The target is a VWFA domain-containing protein from Pocillopora.

Target sequence: MATTSLTCCLSFSLAPPPCSTPVDLAFIIDSSGSIGRTNYKKQKNFVKEVAKTFGLSPNGSRAAMVLYSNSASVKARFGQYTDPKEFDGAVDSLPYERGLTRIDKALELTASDIFAQSRSGVPKIAMLITDGTQTAAADAKGLKEASEPLRQAGVRVLAVGVGKGVDREELRLVTESDEDVVVAADFEDLLLKLSNLTSQACRLAGKHHQKSVRSTCGLRAAGA

Starting minibinder sequence: GRVKETAERMPQMDDDDALDAFWDLQFYVKDNGTEEDKKLFREFLKEFSKEREAFGQIAKSLLQ

Co-folded model of the target and the binder:
């Protein structure tokens, strides 16, 4: 009896539950030279782990990708890769551009080319990932201004900064609250925070927290 | 030193190798560079921006 209960609890608690409702999640992926080749690979792994936690499917959560450096480009649209294995392949194929850090261009493209055509009635999240600060340039917009089209489209931004080069106050300009800015020392630290990040993204999406997302342990009923 | 050696090798690299070498040098100067290294790197940036137009925005941004 005790052994059966422990096995049930361990099996059930090993998998984090996804959001209770489908989400459209856009990854805004840093391809700057400052991130470095090793950390760029770790960022790719992080993106795959987040997408796995949300659970991509044709009628469920969907992922899109915008890659940025000197400029921004669409690498996946919602619905393009609804099979997790194909999405992981698309992540692995992302080029390492080794350019600047034009967050402003990434935010604008995500609004105009990703979320302009997203499903109605599905919560919208943009996860901005960066290791640094917006590159100064004569044509650069302030990040509050650059993120305004996302806010107007009802997109909630979760800003994820990795390493010593990030500026938390700069990232705060693109989010609605301080709690939506997550800063980690490295990508290993960020992976340890993965459950908190997915929970935060689900809260930003709105009504996901009407249902409990905690692990539960029950006898045979937990398996149903 | 390292700045001068990299700058001398750079013109013979293709764009991918040059870009990798450039960022490796920037990391070195930022994390470990003497004031002399930083001065030499700024002079290298001026020449790099002229030599490889594809990377000109990067060099101009770092020069401010």
């Amino acid at each position: 009896m005790a052994t059966t209960s422990l096995t049930c609890c361990l099996s059930f608690s090993l998998a984090p539950p996804p959001c209770s409702t489908p989400v459209d999640l856009a990854f805004i992926i840093d391809s700057s030279g400052s991130i470095g080749r090793t950390n760029y690979k770790k960022q790719k792994n992080f993106v795959k782990e987040v997408a796995k936690t949300f659970g991509l499917s044709p009628n469920g959560s969907r992922a899109a990708m915008v890659l940025y450096s000197n400029s921004a480009s669409v690498k996946a649209r919602f619905g393009q890769y609804t099979d997790p294995k194909e999405f992981d392949g698309a992540v692995d194929s992302l080029p390492y551009e080794r350019g600047l850090t034009r967050i402003d261009k990434a935010l604008e493209l995500t609004a105009s080319d990703i979320f302009a055509q997203s499903r109605s009635g599905v919560p919208k999240i943009a996860m901005l990932i960066t290791d640094g600060t917006q590159t100064a340039a004569a044509d650069a917009k302030g990040l509050k201004e650059a993120s305004e089209p996302l806010r107007q489209a009802g997109v909630r931004v979760l800003a994820v900064g990795v390493g010593k080069g990030v500026d938390r106050e700069e990232l705060r300009l693109v989010t609605e609250s301080d709690e939506d800015v997550v800063v980690a020392a490295d990508f290993e630290d960020l992976l340890l925070k993965l459950s908190n990040l997915t929970s935060q993204a689900c809260r930003l999406a709105g009504k996901h927290h009407q249902k409990s997302v905690r692990s539960t342990c029950g006898l045979r009923a937990a398996g149903a | 030193g390292r700045v001068k050696e990299t700058a001398e090798r750079m013109p013979q690299m293709d764009d991918d190798d040059a870009l990798d070498a450039f960022w490796d040098l920037q990391f070195y100067v930022k994390d470990n560079g003497t004031e002399e290294d930083k001065k030499l790197f700024r002079e290298f940036l001026k020449e790099f921006s002229k030599e490889r137009e594809a990377f000109g925005q990067i060099a101009k941004s770092l020069l401010q």

All structures and effects on binding described here are computed, not measured.

## Variant 1: E8K

The starting design is the first template, the best design so far against which a variant is compared. E8K replaces a glutamate in binder helix 1 that has no stable target contact. In our computational screen, it is predicted to leave binding essentially unchanged. Lys8 also makes no steady contact, which probably explains why the charge reversal matters little, and it is not retained.

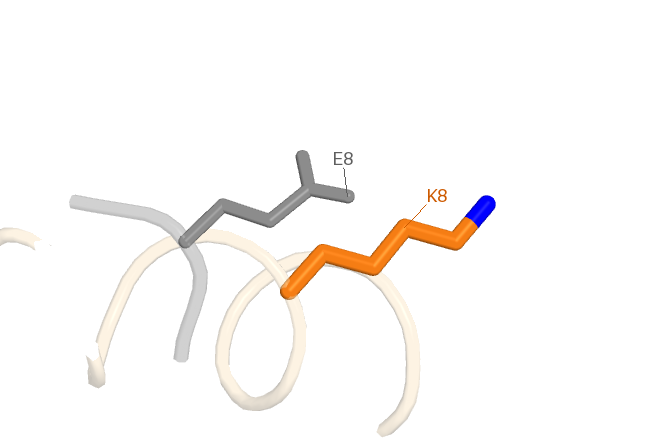
E8K, with the old side chain gray and the new one orange; target residues, blue in close-ups, are too distant to appear here. The close-ups each come from a single predicted structure, whose polar contacts are dashed; the discussion ignores those that don't recur across predictions.

## Variant 2: F27D

F27D replaces a helix 2 phenylalanine that rests against target Ser34 and Gly36. The predicted outcome is a loss of binding, so Phe27 stays. The variant cannot be placed reliably on the target. A short, charged aspartate is probably a poor substitute for a ring that covers these small residues.

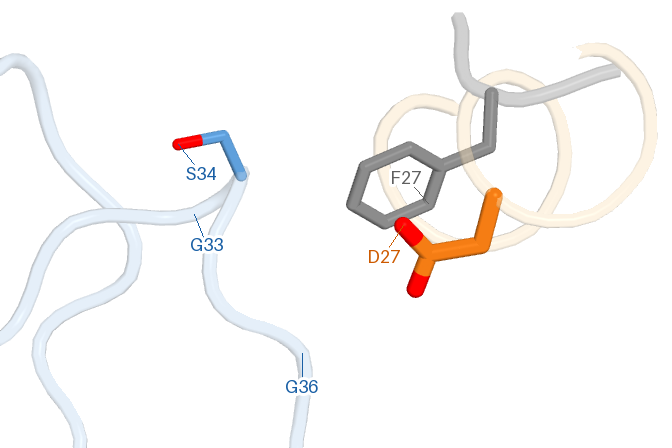
F27D beside target Gly33, Ser34 and Gly36.

## Variant 3: D20L

D20L removes a helix 2 carboxylate that forms salt bridges with target Arg37 and Arg98. The substitution seems to hurt predicted binding and is dropped. No dependable binding mode emerges, plausibly because leucine cannot balance the charge of either arginine.

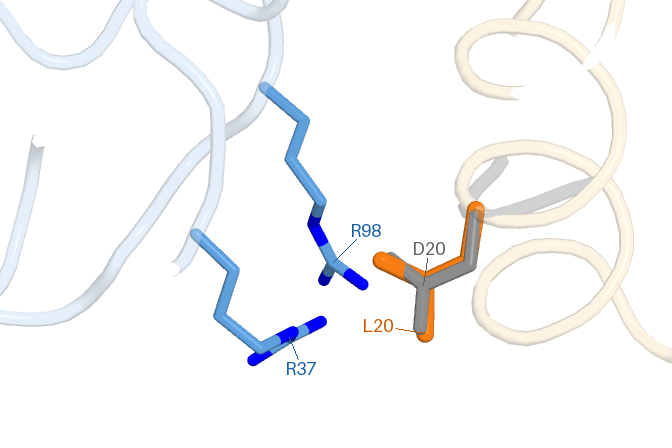
D20L, superimposed on the template's pose, with target Arg37 and Arg98.

## Variant 4: D16G+L19R

D16G+L19R alters two helix 2 residues that meet target Arg98: Asp16 through a salt bridge and a backbone hydrogen bond, and Leu19 through packing. The pair is predicted to weaken binding and is discarded. The modelled placement is uncertain. Removing an acid and adding a positive charge near Arg98 could both be unfavorable, but their effects are not separated.

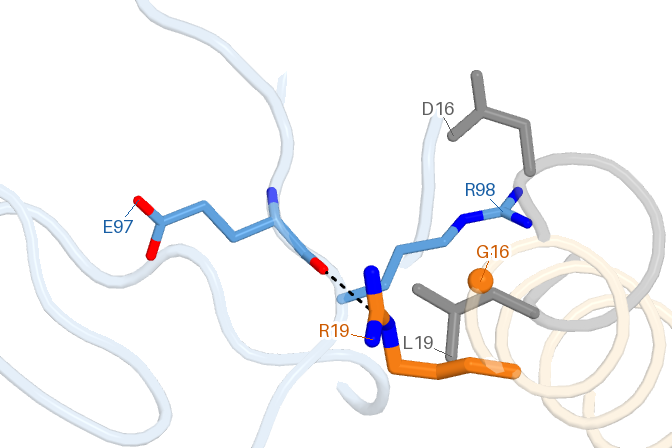
D16G+L19R with target Glu97 and Arg98.

## Variant 5: W23Y

W23Y replaces the helix 2 tryptophan that lies against target Gly33 and Ser34 and hydrogen bonds to the backbone of target Arg98. The computed outcome is a loss of binding, and Trp23 is kept. The complex is too uncertain to assign new contacts. Tyrosine probably cannot reproduce the breadth and hydrogen bond geometry of the indole.

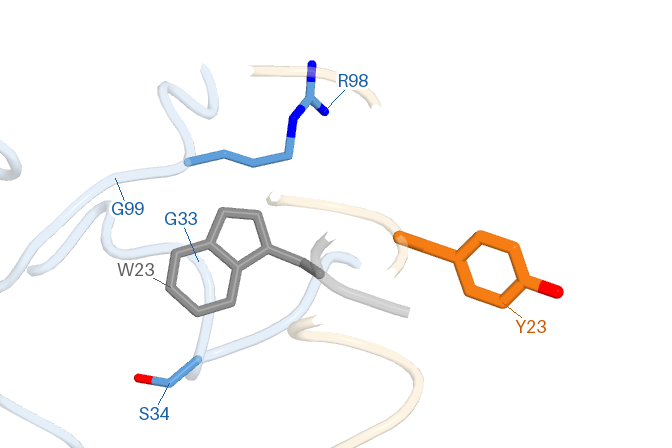
W23Y among target Gly33, Ser34, Arg98 and Gly99.

## Variant 6: Q12G

Q12G removes a helix 1 side chain with no persistent target contact. It seems not to matter for predicted binding, and the template stands. Gly12 likewise stays out of the interface, and glycine's tendency to loosen helices has no evident cost here.

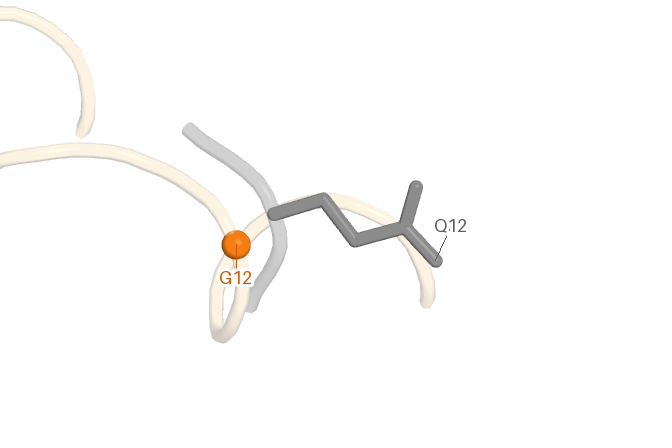
Q12G, with no target residue near enough to draw.

## Variant 7: D20T+W23L

D20T+W23L replaces both the aspartate bridging target Arg37 and Arg98 and the tryptophan touching target Gly33, Ser34 and the Arg98 backbone. In our screen, the combination is predicted to weaken binding and is not adopted. It yields no trustworthy arrangement of the complex. Loss of the charge, the indole or both may be responsible.

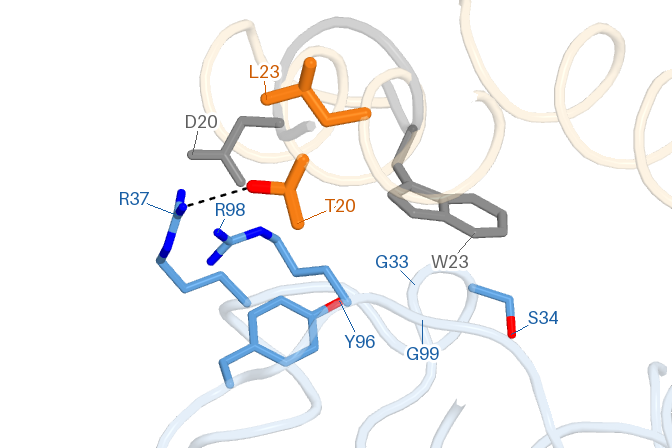
D20T+W23L with target Gly33, Ser34, Arg37, Tyr96, Arg98 and Gly99.

## Variant 8: P11K

P11K replaces a helix 1 proline that has no stable contact with the target. The predicted outcome is a large gain in binding, and this variant becomes the template.

Lys11 makes no steady contact either, but helix 2 engages differently. Binder Asp16 and Asp20 now pack against target Arg98 and binder Trp23 against target Gly99, while binder Phe27 loses contact with target Gly36. Proline lacks the amide hydrogen needed for regular helical bonding, so its removal may stabilize helix 1 and indirectly seat helix 2 better.

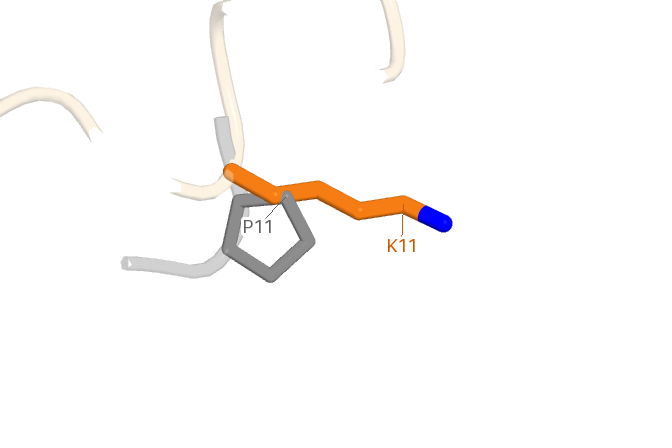
P11K, with no target residue within drawing range.

## Variant 9: D16R

D16R reverses the charge of a helix 2 residue that holds target Arg98 by a salt bridge, packing and a backbone hydrogen bond. It appears to hurt modelled binding, so Asp16 remains. Arg16 still lies against Arg98, but both polar interactions are gone, and the neighboring positive charges probably repel.

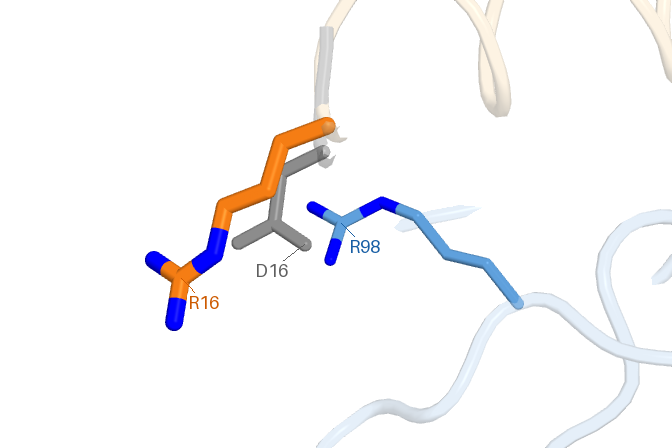
D16R next to target Arg98.

## Variant 10: S61A

S61A removes the hydroxyl of a helix 4 serine that touches target Leu100 and hydrogen bonds to the backbone of target Ala136. It is predicted to strengthen binding and joins P11K in the template. Ala61 keeps the Leu100 contact without the hydrogen bond. A nonpolar methyl beside leucine, together with alanine's preference for helices, may more than repay that loss.

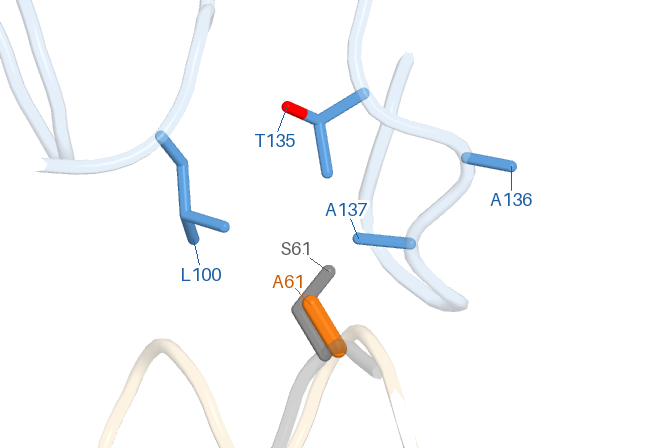
S61A with target Leu100, Thr135, Ala136 and Ala137.

## Variant 11: E53S+A61E

E53S+A61E changes two helix 4 residues: Glu53, which has no steady target contact, and Ala61, which sits against target Leu100. The computed outcome is a large loss of binding, and neither substitution is kept. The binder has no well-defined position on the target. A larger, charged residue beside Leu100 is the likelier cause, although E53S cannot be excluded.

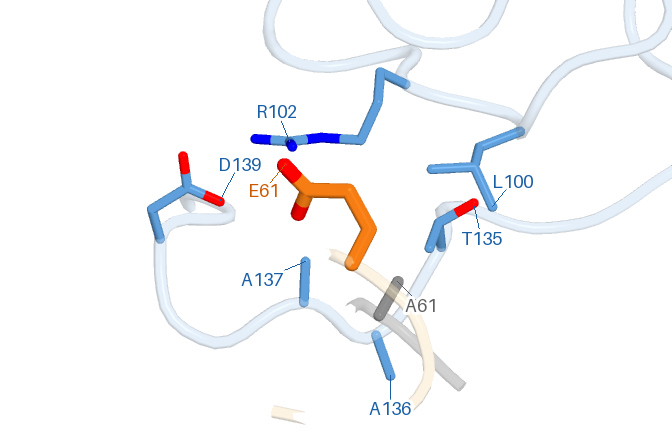
A61E with target Leu100, Arg102, Thr135, Ala136, Ala137 and Asp139.

## Variant 12: W23Y

W23Y is now made in the P11K+S61A template, where Trp23 contacts target Gly33, Gly99 and Leu100 and hydrogen bonds to the Arg98 backbone. It seems to hurt predicted binding severely and is again rejected.

Tyr23 touches target Gly33 and Ser34 and bonds to the Gly99 backbone instead, no longer packing against Gly99 or Leu100. Binder Asp16 also loses its backbone hydrogen bond with target Arg98, and binder Gln64 its packing against target Ala138. The indole's shape thus appears to support contacts beyond its own.

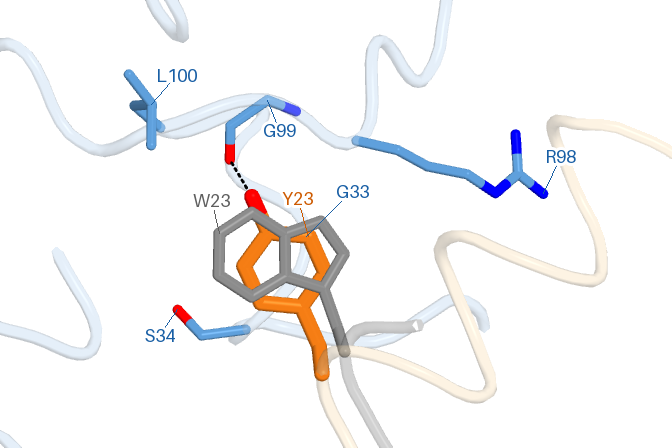
W23Y with target Gly33, Ser34, Arg98, Gly99 and Leu100.

## Variant 13: F41L+Q57E

F41L+Q57E replaces Phe41 in helix 3, which lacks stable target contacts, and Gln57 in helix 4, which rests on target Asn70. In our screen, the pair is predicted to strengthen binding, and both substitutions enter the template. Leu41 remains outside the interface and Glu57 still rests on Asn70, so the contacts do not explain the gain. Neither substitution can be credited alone.

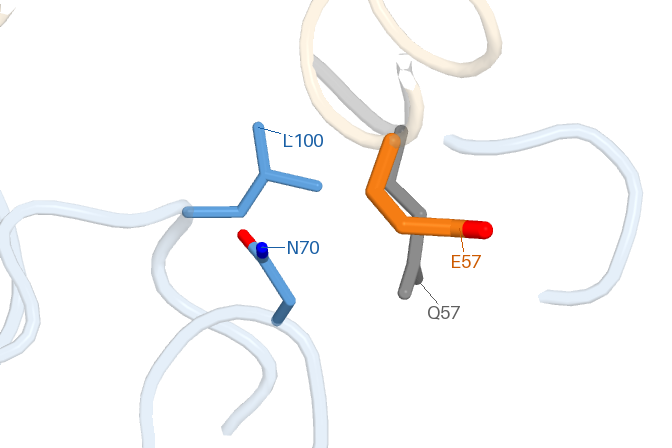
Q57E with target Asn70 and Leu100.

## Variant 14: D20G

D20G deletes the helix 2 side chain that forms salt bridges with target Arg37 and Arg98 and packs against the latter. The predicted outcome is a large loss of binding, so Asp20 is retained.

Gly20 only grazes Arg98. Binder Trp23 gains packing against that arginine, but binder Asp16 loses its packing and backbone hydrogen bond there, and binder Asp17 loses its salt bridge to target Arg37. Together with D20L, this suggests that the carboxylate holds both arginines in place for neighboring binder residues.

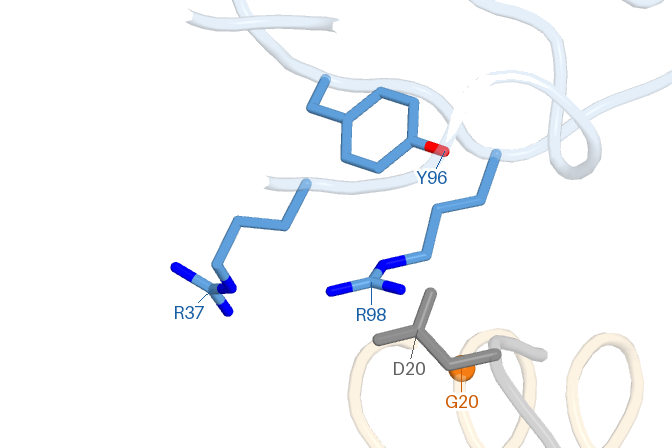
D20G with target Arg37, Tyr96 and Arg98.

## Variant 15: K39R

K39R exchanges a helix 3 lysine that makes no lasting target contact. It seems to make little difference to computed binding and is not carried forward. Arg39 keeps the charge and also has no steady partner on the target, which probably accounts for the result.

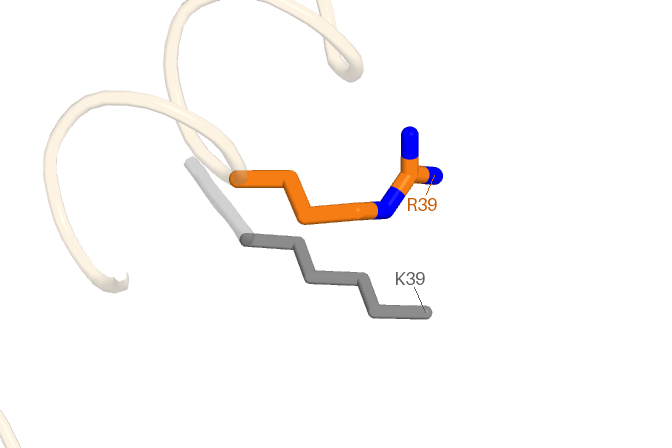
K39R, with no target residue close enough to show.

## Variant 16: G56R

G56R adds a long, basic side chain at a helix 4 position without stable target contacts. It is predicted to leave binding about the same, and Gly56 stays. Although adjacent to binder Glu57, Arg56 gains no steady contact, perhaps because it points away from the target.

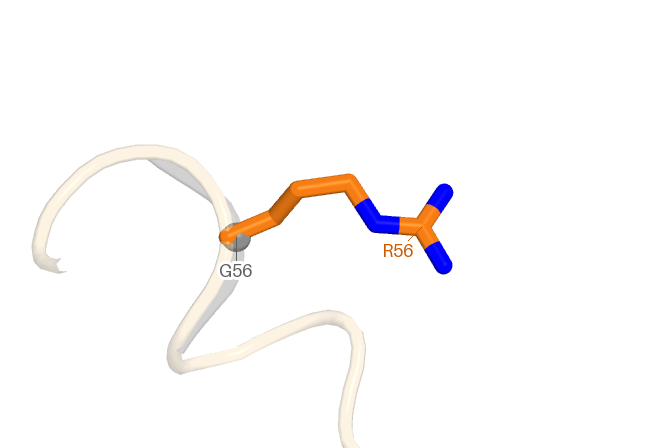
G56R, with the target too distant to draw.

## Variant 17: E43D

E43D shortens an acidic helix 3 side chain that does not consistently touch the target. The modelled outcome is no real change in binding, and the template is kept. Asp43 preserves the charge and remains outside the interface, presumably leaving it undisturbed.

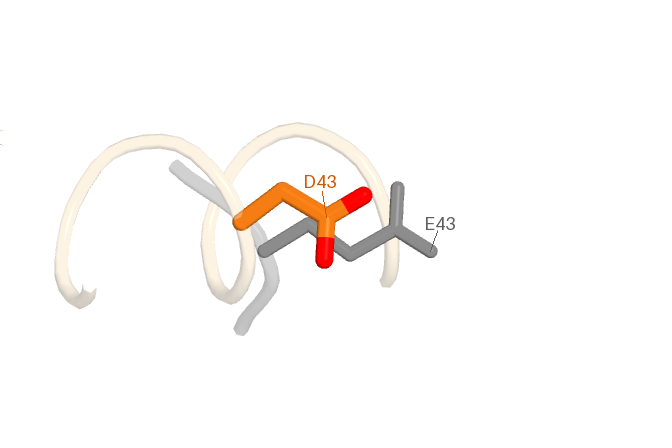
E43D, with no target residue near enough to appear.

## Final design and target preferences

The best design carries P11K+F41L+Q57E+S61A. It is predicted to bind far better than the starting design, and its interface is modelled with confidence.

Final sequence: GRVKETAERMKQMDDDDALDAFWDLQFYVKDNGTEEDKKLLREFLKEFSKEREAFGEIAKALLQ

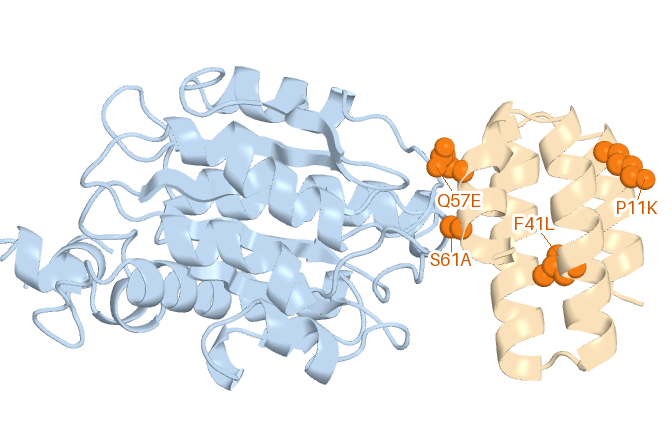
The final complex, with the target pale blue, the binder pale orange and side chains that differ from the start as orange spheres.

The predictions favor an acidic helix 2 facing target Arg37 and Arg98. Binder Asp20 bridges both arginines, Asp16 pairs with Arg98, Asp17 pairs with Arg37, and Leu19 packs against Arg98. At binder position 23 they favor tryptophan, which covers target Gly33, Gly99 and Leu100 while bonding to the Arg98 backbone. Binder Phe27 is preferred to aspartate in the starting design, although it has no steady contact in the final one.

On helix 4, the favored arrangement sets nonpolar Ile58 and small Ala61 against target Leu100, with Glu57 on target Asn70. The binder's terminal Gln64 touches target Ala137 and bonds to the backbones of Ala136 and Ala138. Binder positions 17, 58 and 64 are never varied, so their roles rest on modelled contacts alone.

The predictions disfavor removing the charge at binder position 20, reversing it at 16, shrinking the ring at 23 and, less certainly, placing a large acid at 61. Away from the interface, most substitutions matter little, but lysine is strongly favored over proline at position 11, possibly because a regular helix better supports the binding surface.